# Editing a helical minibinder against a flavodoxin family protein

The target was a flavodoxin family protein from a Candidatus Lokiarchaeota archaeon: MKKVSIIHNSKFGNSKRIADKIAESFSGKFSISVNHMKEINPEDIADNLYGLIIATRIVSFRANSEIRKYIKKISSIRNEPIPKVAVYYTHGTKWKEHFKKTMEKTLDKTENIENVFSESLKVRVKGSKGPIIDGQEQKINDFINNLEVYLEN

The starting design was a 70-residue minibinder: QKSPEELREEIASDEEVLAQLKRALRRALNDPNPEDEEDREDRREYIRELREYIEETEAEIAALRKELAQ

A model of the two together, with the target as the first chain:
């Protein structure tokens, strides 16, 4: 099975809960793992990585800088491009399209990425801590299904 | 078609975001310089992003106020 890693920077568990749903849905289809970026080094996941799924919080109007650096590090270690990359976001304030532009620039400037999934999920959480605001289950499930199709092609 | 009440609520929401953006910009301008050049360049880019977001938010507020006045 192809190796897929979900790397998150969840502070209060909200983005991790979504990562766990993805991993459960992909069980038996991919060699899937979920790790906090501070719990696993880029060197330990870079080898034979087929799919990288990044779960980031929006902090001060942009994707978190530490997880953006983590992506660059994984890419710099590899001799081959990462075939598939996808991103989803958790945010405590009203979504603005600008919030994802910093991550998109990071991915564009990272040489060792072959393809980036064109769809991204944006999940509203209450305040800074959560919980995930009710009524978002369908868009989360739709994203998971579309992500599976993306990874299979 | 938005009601006058919906327009006023959007304006108030955007004004709160604008205040948050201005505070973030002030912090980015006044915080000590990072030691690493890559981090200094990231802060310069962040400052440019914040200024762009402020301008766009101000333009949105102006457009909403114009619509409300009609």
């Amino acid at each position: 099975m192809k190796k897929v890693s979900i790397i998150h920077n969840s502070k209060f568990g909200n983005s991790k809960r979504i990562a766990d749903k993805i991993a459960e849905s992909f069980s038996g289809k991919f060699s899937i793992s979920v790790n906090h970026m501070k719990e696993i080094n880029p060197e330990d996941i870079a080898d034979n990585l087929y799919g990288l799924i990044i779960a980031t919080r929006i902090v001060s109007f942009r994707a978190n800088s530490e997880i953006r650096k983590y992506i660059k590090k994984i890419s710099s270690i590899r001799n081959e491009p990462i075939p598939k990359v996808a991103v989803y976001y958790t945010h405590g304030t009203k979504w603005k399209e600008h919030f994802k532009k910093t991550m998109e620039k990071t991915l564009d400037k990272t040489e060792n990425i072959e393809n980036v999934f064109s769809e991204s999920l944006k999940v509203r959480v209450k305040g800074s801590k959560g919980p995930i605001i009710d009524g978002q289950e369908q868009k989360i499930n739709d994203f998971i299904n579309n992500l599976e199709v993306y990874l299979e092609n | 078609q938005k009601s006058p009440e919906e327009l006023r609520e959007e304006i108030a929401s955007d004004e709160e975001v604008l205040a948050q953006l201005k505070r973030a910009l002030r912090r980015a301008l006044n915080d000590p310089n990072p030691e690493d050049e890559e981090d200094r360049e990231d802060r310069r880019e962040y400052i440019r992003e914040l200024r762009e977001y402020i301008e766009e938010t101000e333009a949105e507020i102006a457009a909403l106020r114009k619509e409300l006045a009609q």

The site combined the target's loop residue Phe61 and helical His98 with basic side chains, including Arg62, Arg68, Lys72, Lys96 and Lys105. Both binder helices faced this surface. All structures and outcomes here were computed rather than measured, so every effect on binding is a prediction. Each round edited the parent, the best design so far, and was compared with it.

## The Phe61 loop and its surroundings

Round 1 made A24T+Y53M. Binder Ala24 had rested against target Phe61, while Tyr53 had contacted target Phe61 and His98 and hydrogen-bonded to the latter's backbone. Predicted affinity increased greatly, and this design became the parent. Thr24 stayed against Phe61, and Met53 lay among target Phe61, Lys96, His98 and Phe99. Flexible, nonpolar methionine may have fitted this largely aromatic patch better than a rigid ring, although neither edit was tested alone.

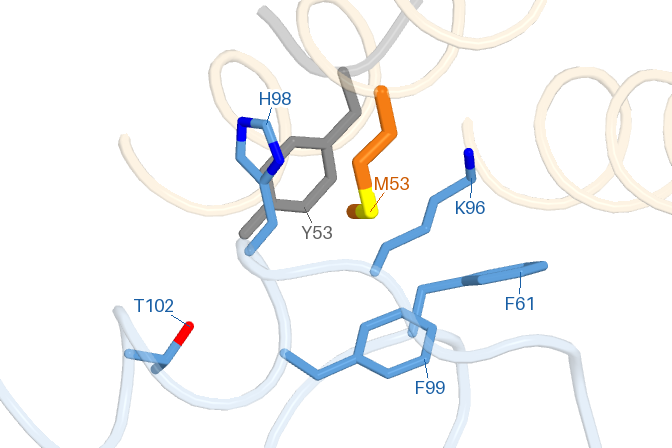
Y53M beside target Phe61, Lys96, His98, Phe99 and Thr102, with the old side chain gray, the new one orange and target residues blue. Throughout, dashed lines are the polar contacts of just the one model drawn; the text counts only contacts that most of the models share.

Round 2 tried E38Q+Y46D. Binder Glu38 had formed a salt bridge with target Lys72, and Tyr46 had lain against target Arg62 while hydrogen-bonding to the backbone of target Ser60. Predicted affinity decreased sharply. The binder could not be placed reliably, so no new contacts could be read, but a short aspartate seemed unlikely to match tyrosine's reach or packing.

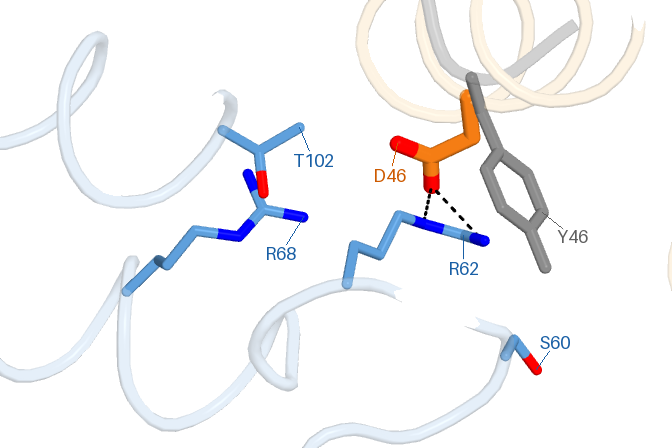
Y46D with target Ser60, Arg62, Arg68 and Thr102.

In round 3, V17I+L21Y+E56P replaced binder Leu21, which sat against target Phe61, along with Val17, which grazed target Phe61 and Lys96, and Glu56, which grazed target His98. A large decrease in predicted affinity followed. Tyr21 kept the Phe61 contact and hydrogen-bonded to His98, but binder Glu49 switched from target Arg62 to Lys105. Proline cannot donate a backbone hydrogen bond, so a disturbed second helix was a plausible cause.

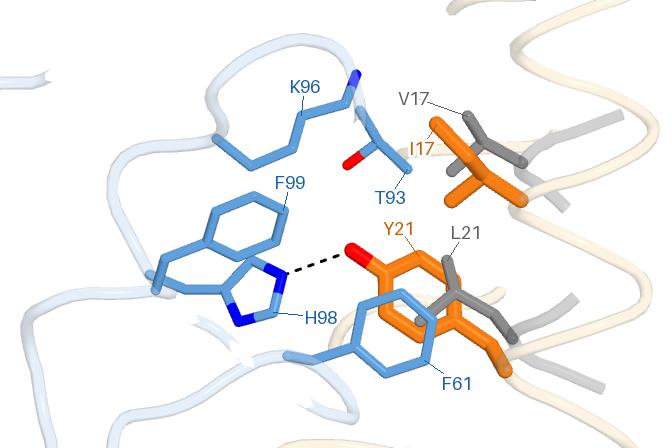
L21Y and V17I with target Phe61, Thr93, Lys96, His98 and Phe99.

Round 4 combined L21Y+Y46W, altering the binder's contacts with target Phe61 and with Ser60 and Arg62, respectively. Predicted affinity decreased steeply. Both new rings touched Phe61, and Trp46 still met Arg62, but the binder shifted and the Ser60 hydrogen bond vanished. The bulkier indole probably could not reproduce tyrosine's fit against the loop.

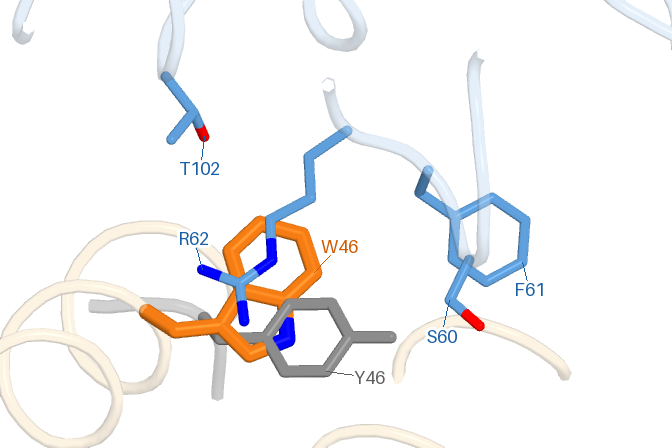
Y46W with target Ser60, Phe61, Arg62 and Thr102.

Round 5 introduced S13E+L21Y+E49M. Binder Ser13 had no stable partner, Leu21 touched target Phe61, and Glu49 paired with target Arg62 and hydrogen-bonded to target Thr102. Predicted affinity increased, and all three edits were carried forward. Met49 settled against target Phe61 and His98, Tyr21 met target Phe61 and Lys96, and Glu13 remained free. Binder Arg48 also no longer sat near the like charge of target Lys105. Added nonpolar packing and reduced repulsion may have outweighed the lost salt bridge. The result also suggested that Tyr21 alone had not caused the earlier decreases.

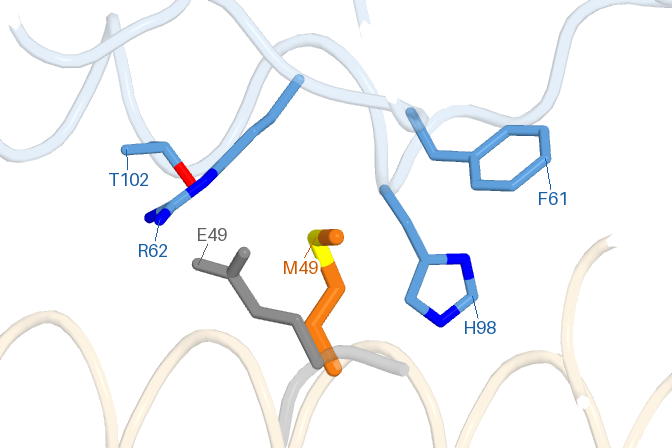
E49M with target Phe61, Arg62, His98 and Thr102.

## The basic patch around Arg62 and Arg68

Round 6 tested V17E+Q20R+D42E. Binder Val17 had no lasting contact in this parent, Gln20 brushed target Phe61 and Thr93, and Asp42 bridged target Arg62 and Arg68. The combination decreased predicted affinity. Glu17 reached target Lys94 and Arg20 stayed peripheral, while Glu42 retained only Arg68. The longer acid may have placed its charge poorly between the arginines, and adding Arg20 near a basic surface could also have cost something.

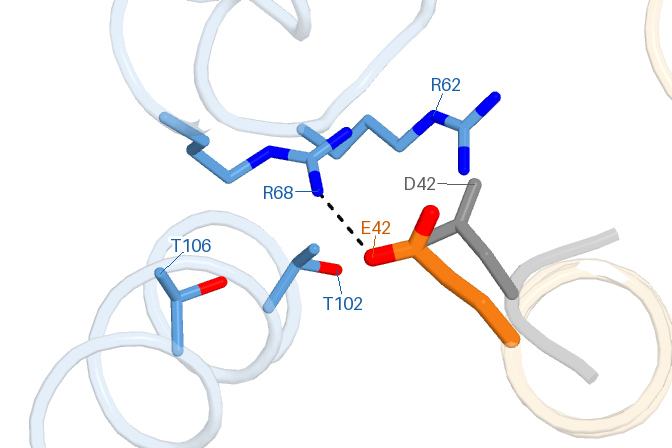
D42E with target Arg62, Arg68, Thr102 and Thr106.

The edits of round 7, D39E+L50F, changed marginal contacts: binder Asp39 with target Lys69, and binder Leu50 with target Phe61. Predicted affinity decreased substantially. Glu39 gained a salt bridge to Lys69, but the binder moved, separating its Asp42 from target Arg62 and its Tyr46 from the target Ser60 backbone. Phe50 only skimmed target Phe99, and its bulk may have forced the shift.

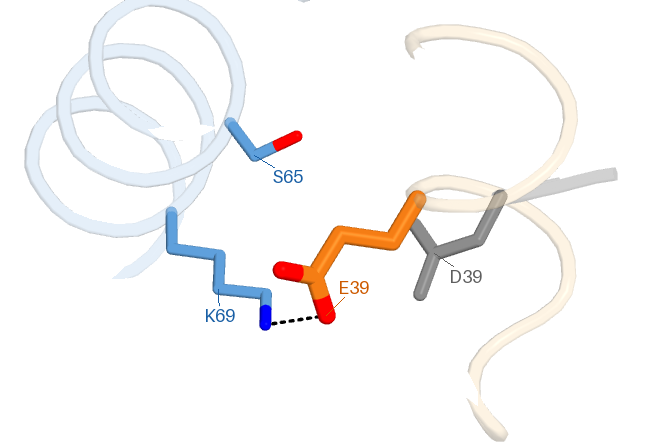
D39E with target Ser65 and Lys69.

Round 8 made Y21M+E45D+Y46H. Binder Tyr21 had touched target Phe61 and Lys96, Glu45 had paired with target Lys105, and Tyr46 had held target Ser60 and Arg62. Predicted affinity was essentially unchanged, so the parent stayed. Each replacement kept those partners. Histidine preserved both the backbone hydrogen bond and the arginine packing, which probably explained why it was tolerated at position 46.

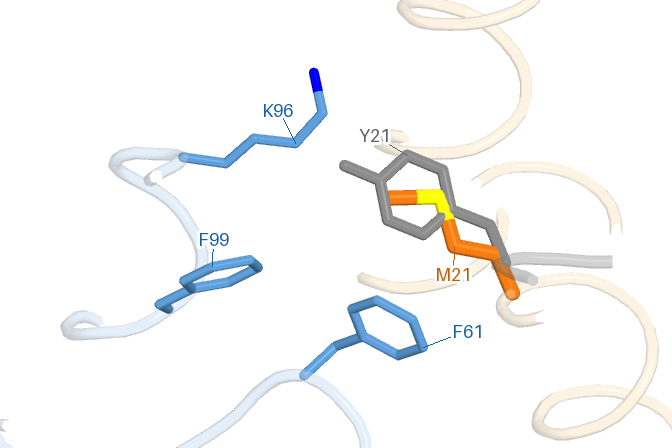
Y21M with target Phe61, Lys96 and Phe99.

## The loop from Thr93 to Lys96

Round 9 brought V17Q+Y21L+E45D. Binder Val17 lacked a stable contact, Tyr21 lay on target Phe61 and Lys96, and Glu45 engaged target Lys105. An increase in predicted affinity made this the new parent. Gln17 hydrogen-bonded to target Thr93 and the backbone of target Lys94, the restored Leu21 touched Phe61, and Asp45 kept the salt bridge. Binder Leu50 also returned to Phe61, and binder Thr57 hydrogen-bonded to Lys96. Glutamine's amide, able to donate and accept hydrogen bonds, plausibly suited this loop, though its share of the gain was not isolated.

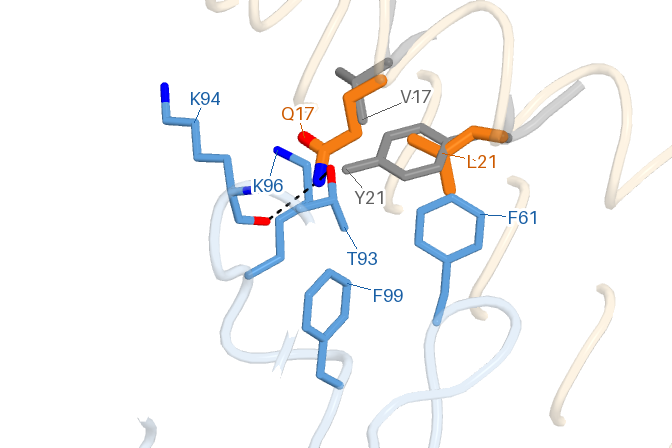
Y21L and V17Q with target Phe61, Thr93, Lys94, Lys96 and Phe99.

In round 10, Q17W+E38D replaced that loop-binding glutamine and the glutamate paired with target Lys72. Predicted affinity decreased. Trp17 spread across target Phe61, Thr93, Lys94, Lys96 and Phe99 without the hydrogen bonds, and the shorter Asp38 had no stable partner. Binder Glu13 also lost contacts it had by then made with target Lys94 and Arg124. Broader packing apparently did not repay the polar losses.

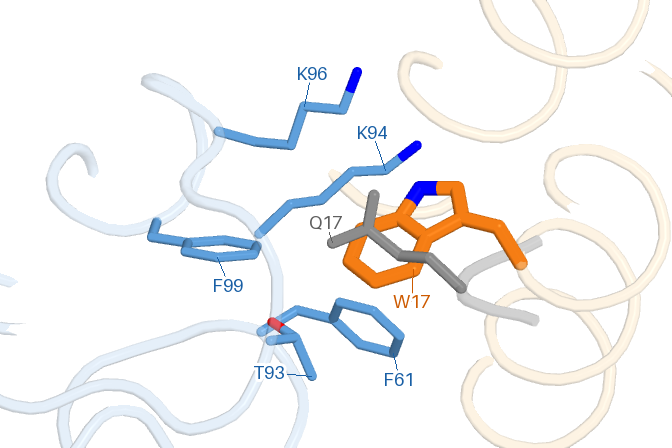
Q17W with target Phe61, Thr93, Lys94, Lys96 and Phe99.

Round 11 examined L21M+A63R, where binder Leu21 touched target Phe61 and binder Ala63 made no lasting contact. Predicted affinity held about level, and the parent was retained. Met21 touched target Phe61 and Lys96, while Arg63 found no partner. Position 21 seemed to accept several side chains capable of covering the phenyl ring.

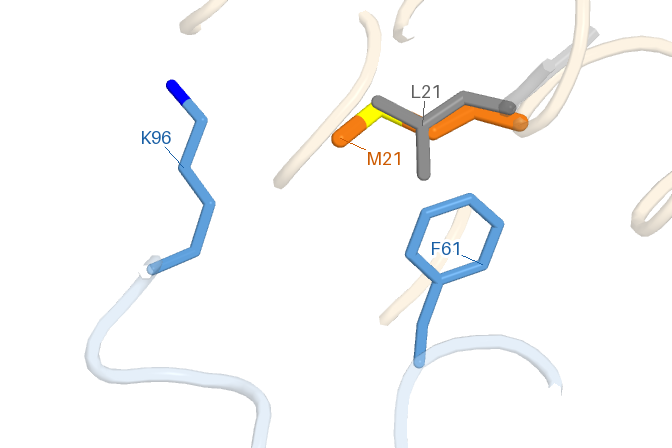
L21M with target Phe61 and Lys96.

Round 12 applied E13D+Y46S+E52A. Binder Glu13 had contacted target Lys94 and Arg124, Tyr46 had held target Ser60 and Arg62, and Glu52 had lightly touched target His98 and Lys101. Predicted affinity decreased markedly. Asp13 kept only the Arg124 salt bridge, and Ala52 still brushed His98. Ser46 touched target Phe61 but made neither of tyrosine's interactions, the likeliest cause given the other variants at that position.

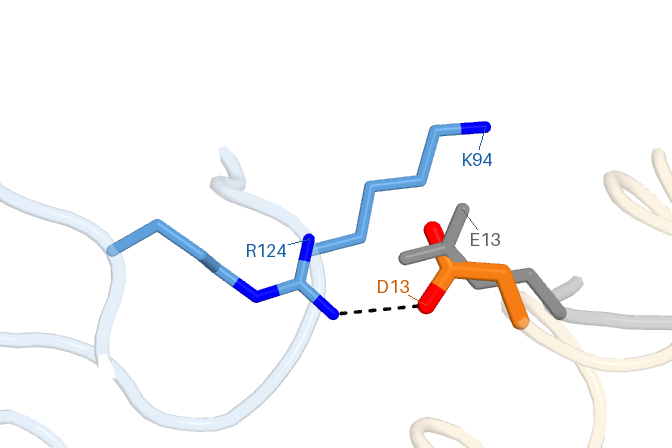
E13D with target Lys94 and Arg124.

## The second helix across His98 and Arg68

Round 13 tried E13D+D42S+M49Y. In the parent, Glu13 met target Lys94 and Arg124, Asp42 bridged target Arg62 and Arg68, and Met49 lay against target Arg62 and His98. The decrease in predicted affinity was large, and no trustworthy binding arrangement emerged. Removing the acid or crowding position 49 with a ring could have been responsible, but there were no contacts to decide between them.

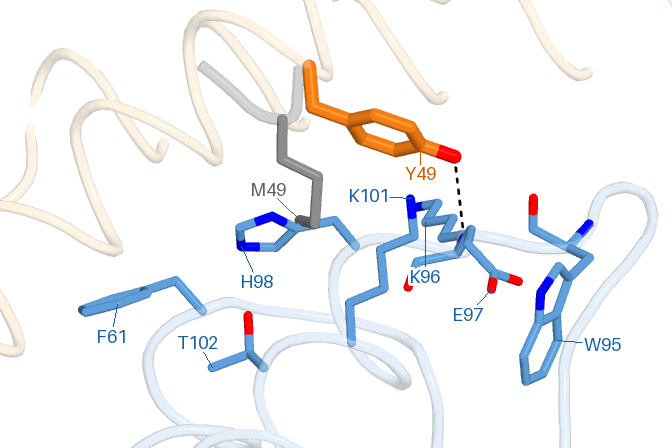
M49Y with target Phe61, Trp95, Lys96, Glu97, His98, Lys101 and Thr102.

Round 14 introduced Q20W+E38Y+M53H. Binder Gln20 had touched target Phe61, Glu38 had paired with target Lys72, and Met53 had occupied the patch of target Phe61, Lys96, His98 and Phe99. Predicted affinity decreased strongly. Trp20 and Tyr38 leaned on their predecessors' partners, but His53 lost Phe61, binder Gln17 lost its hydrogen bonds, and binder Arg48 again approached target Lys105. A polar ring may have suited position 53 less well than methionine, although the other edits clouded the comparison.

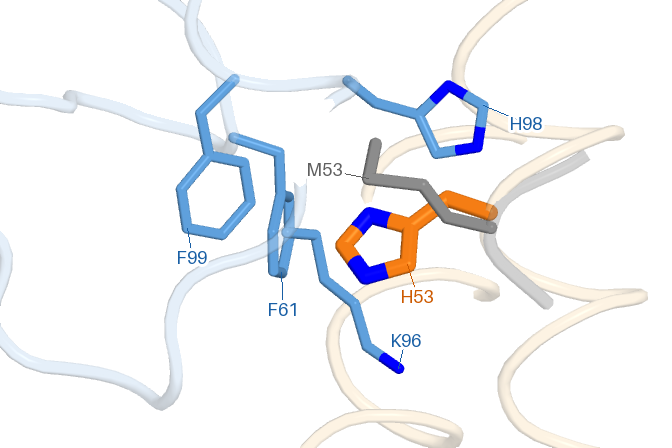
M53H with target Phe61, Lys96, His98 and Phe99.

In round 15, E38N+E52D changed binder Glu38, the partner of target Lys72, and Glu52, which grazed target His98 and Lys101. Predicted affinity scarcely moved, and the edits were not kept. Asn38 had no stable contact, and Asp52 only brushed His98. The Lys72 salt bridge therefore appeared dispensable, pointing to the accompanying edits in rounds 2, 10 and 14.

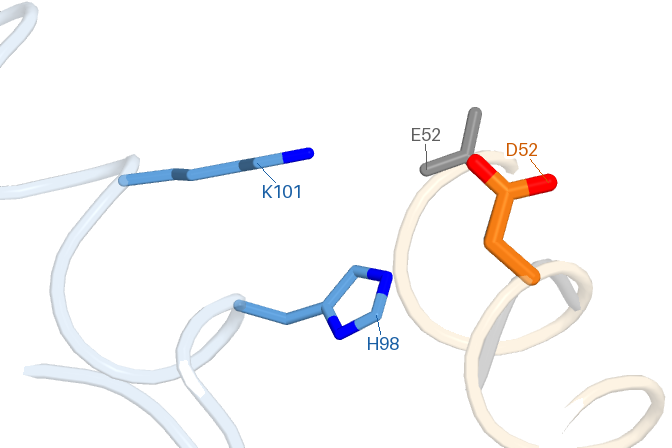
E52D with target His98 and Lys101.

Round 16 made Q17H+L21I+D42Y. Binder Gln17 had bonded to target Thr93 and Lys94, Leu21 had covered target Phe61, and Asp42 had paired with target Arg62 and Arg68. Predicted affinity decreased greatly. Ile21 kept Phe61, but His17 only grazed the loop. Tyr42 lay against target Arg68 and Thr102 and hydrogen-bonded to target Thr106. These contacts probably could not replace aspartate's charge and glutamine's hydrogen bonds.

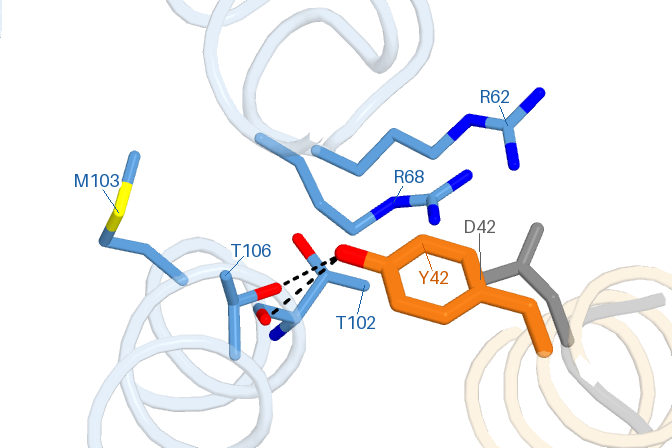
D42Y with target Arg62, Arg68, Thr102, Met103 and Thr106.

## The whole interface

The best design came from round 9 and carried S13E+V17Q+A24T+E45D+E49M+Y53M: QKSPEELREEIAEDEEQLAQLKRTLRRALNDPNPEDEEDREDRRDYIRMLREMIEETEAEIAALRKELAQ

Its predicted affinity was far higher than the starting design's, and its interface was modelled with confidence.

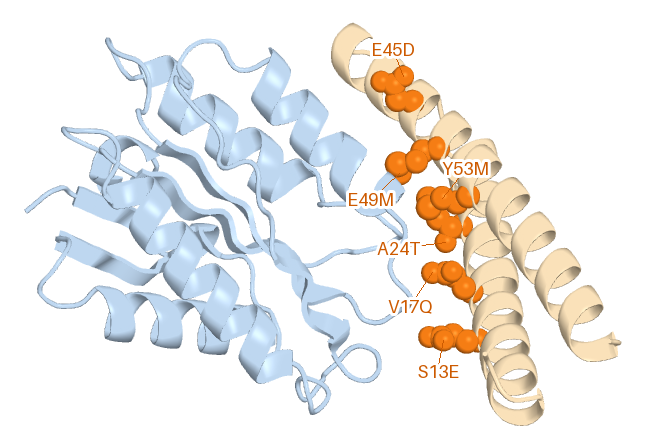
The final complex, with the target pale blue, the binder pale orange and side chains that differ from the start as orange spheres.

The predictions favored a nonpolar center around target Phe61 and His98, supplied by flexible methionines at binder positions 49 and 53, Leu50, and leucine or methionine at 21, with Gln20 and Thr24 alongside. Around it they favored precisely placed polar groups: a short acid at 42 for target Arg62 and Arg68, tyrosine or histidine at 46 for target Ser60 and Arg62, and glutamine at 17 for target Thr93 and Lys94. Further acids, including those at 13 and 45, complemented the basic rim, while positions 38, 52 and 63 tolerated change.

Because edits always came in groups, these preferences remained inferences. The predictions disfavored designs that put proline within the second helix, lengthened or neutralized Asp42, lost the backbone hydrogen bond from position 46, or placed rings at 17, 49, 50 or 53, even when new contacts appeared in exchange.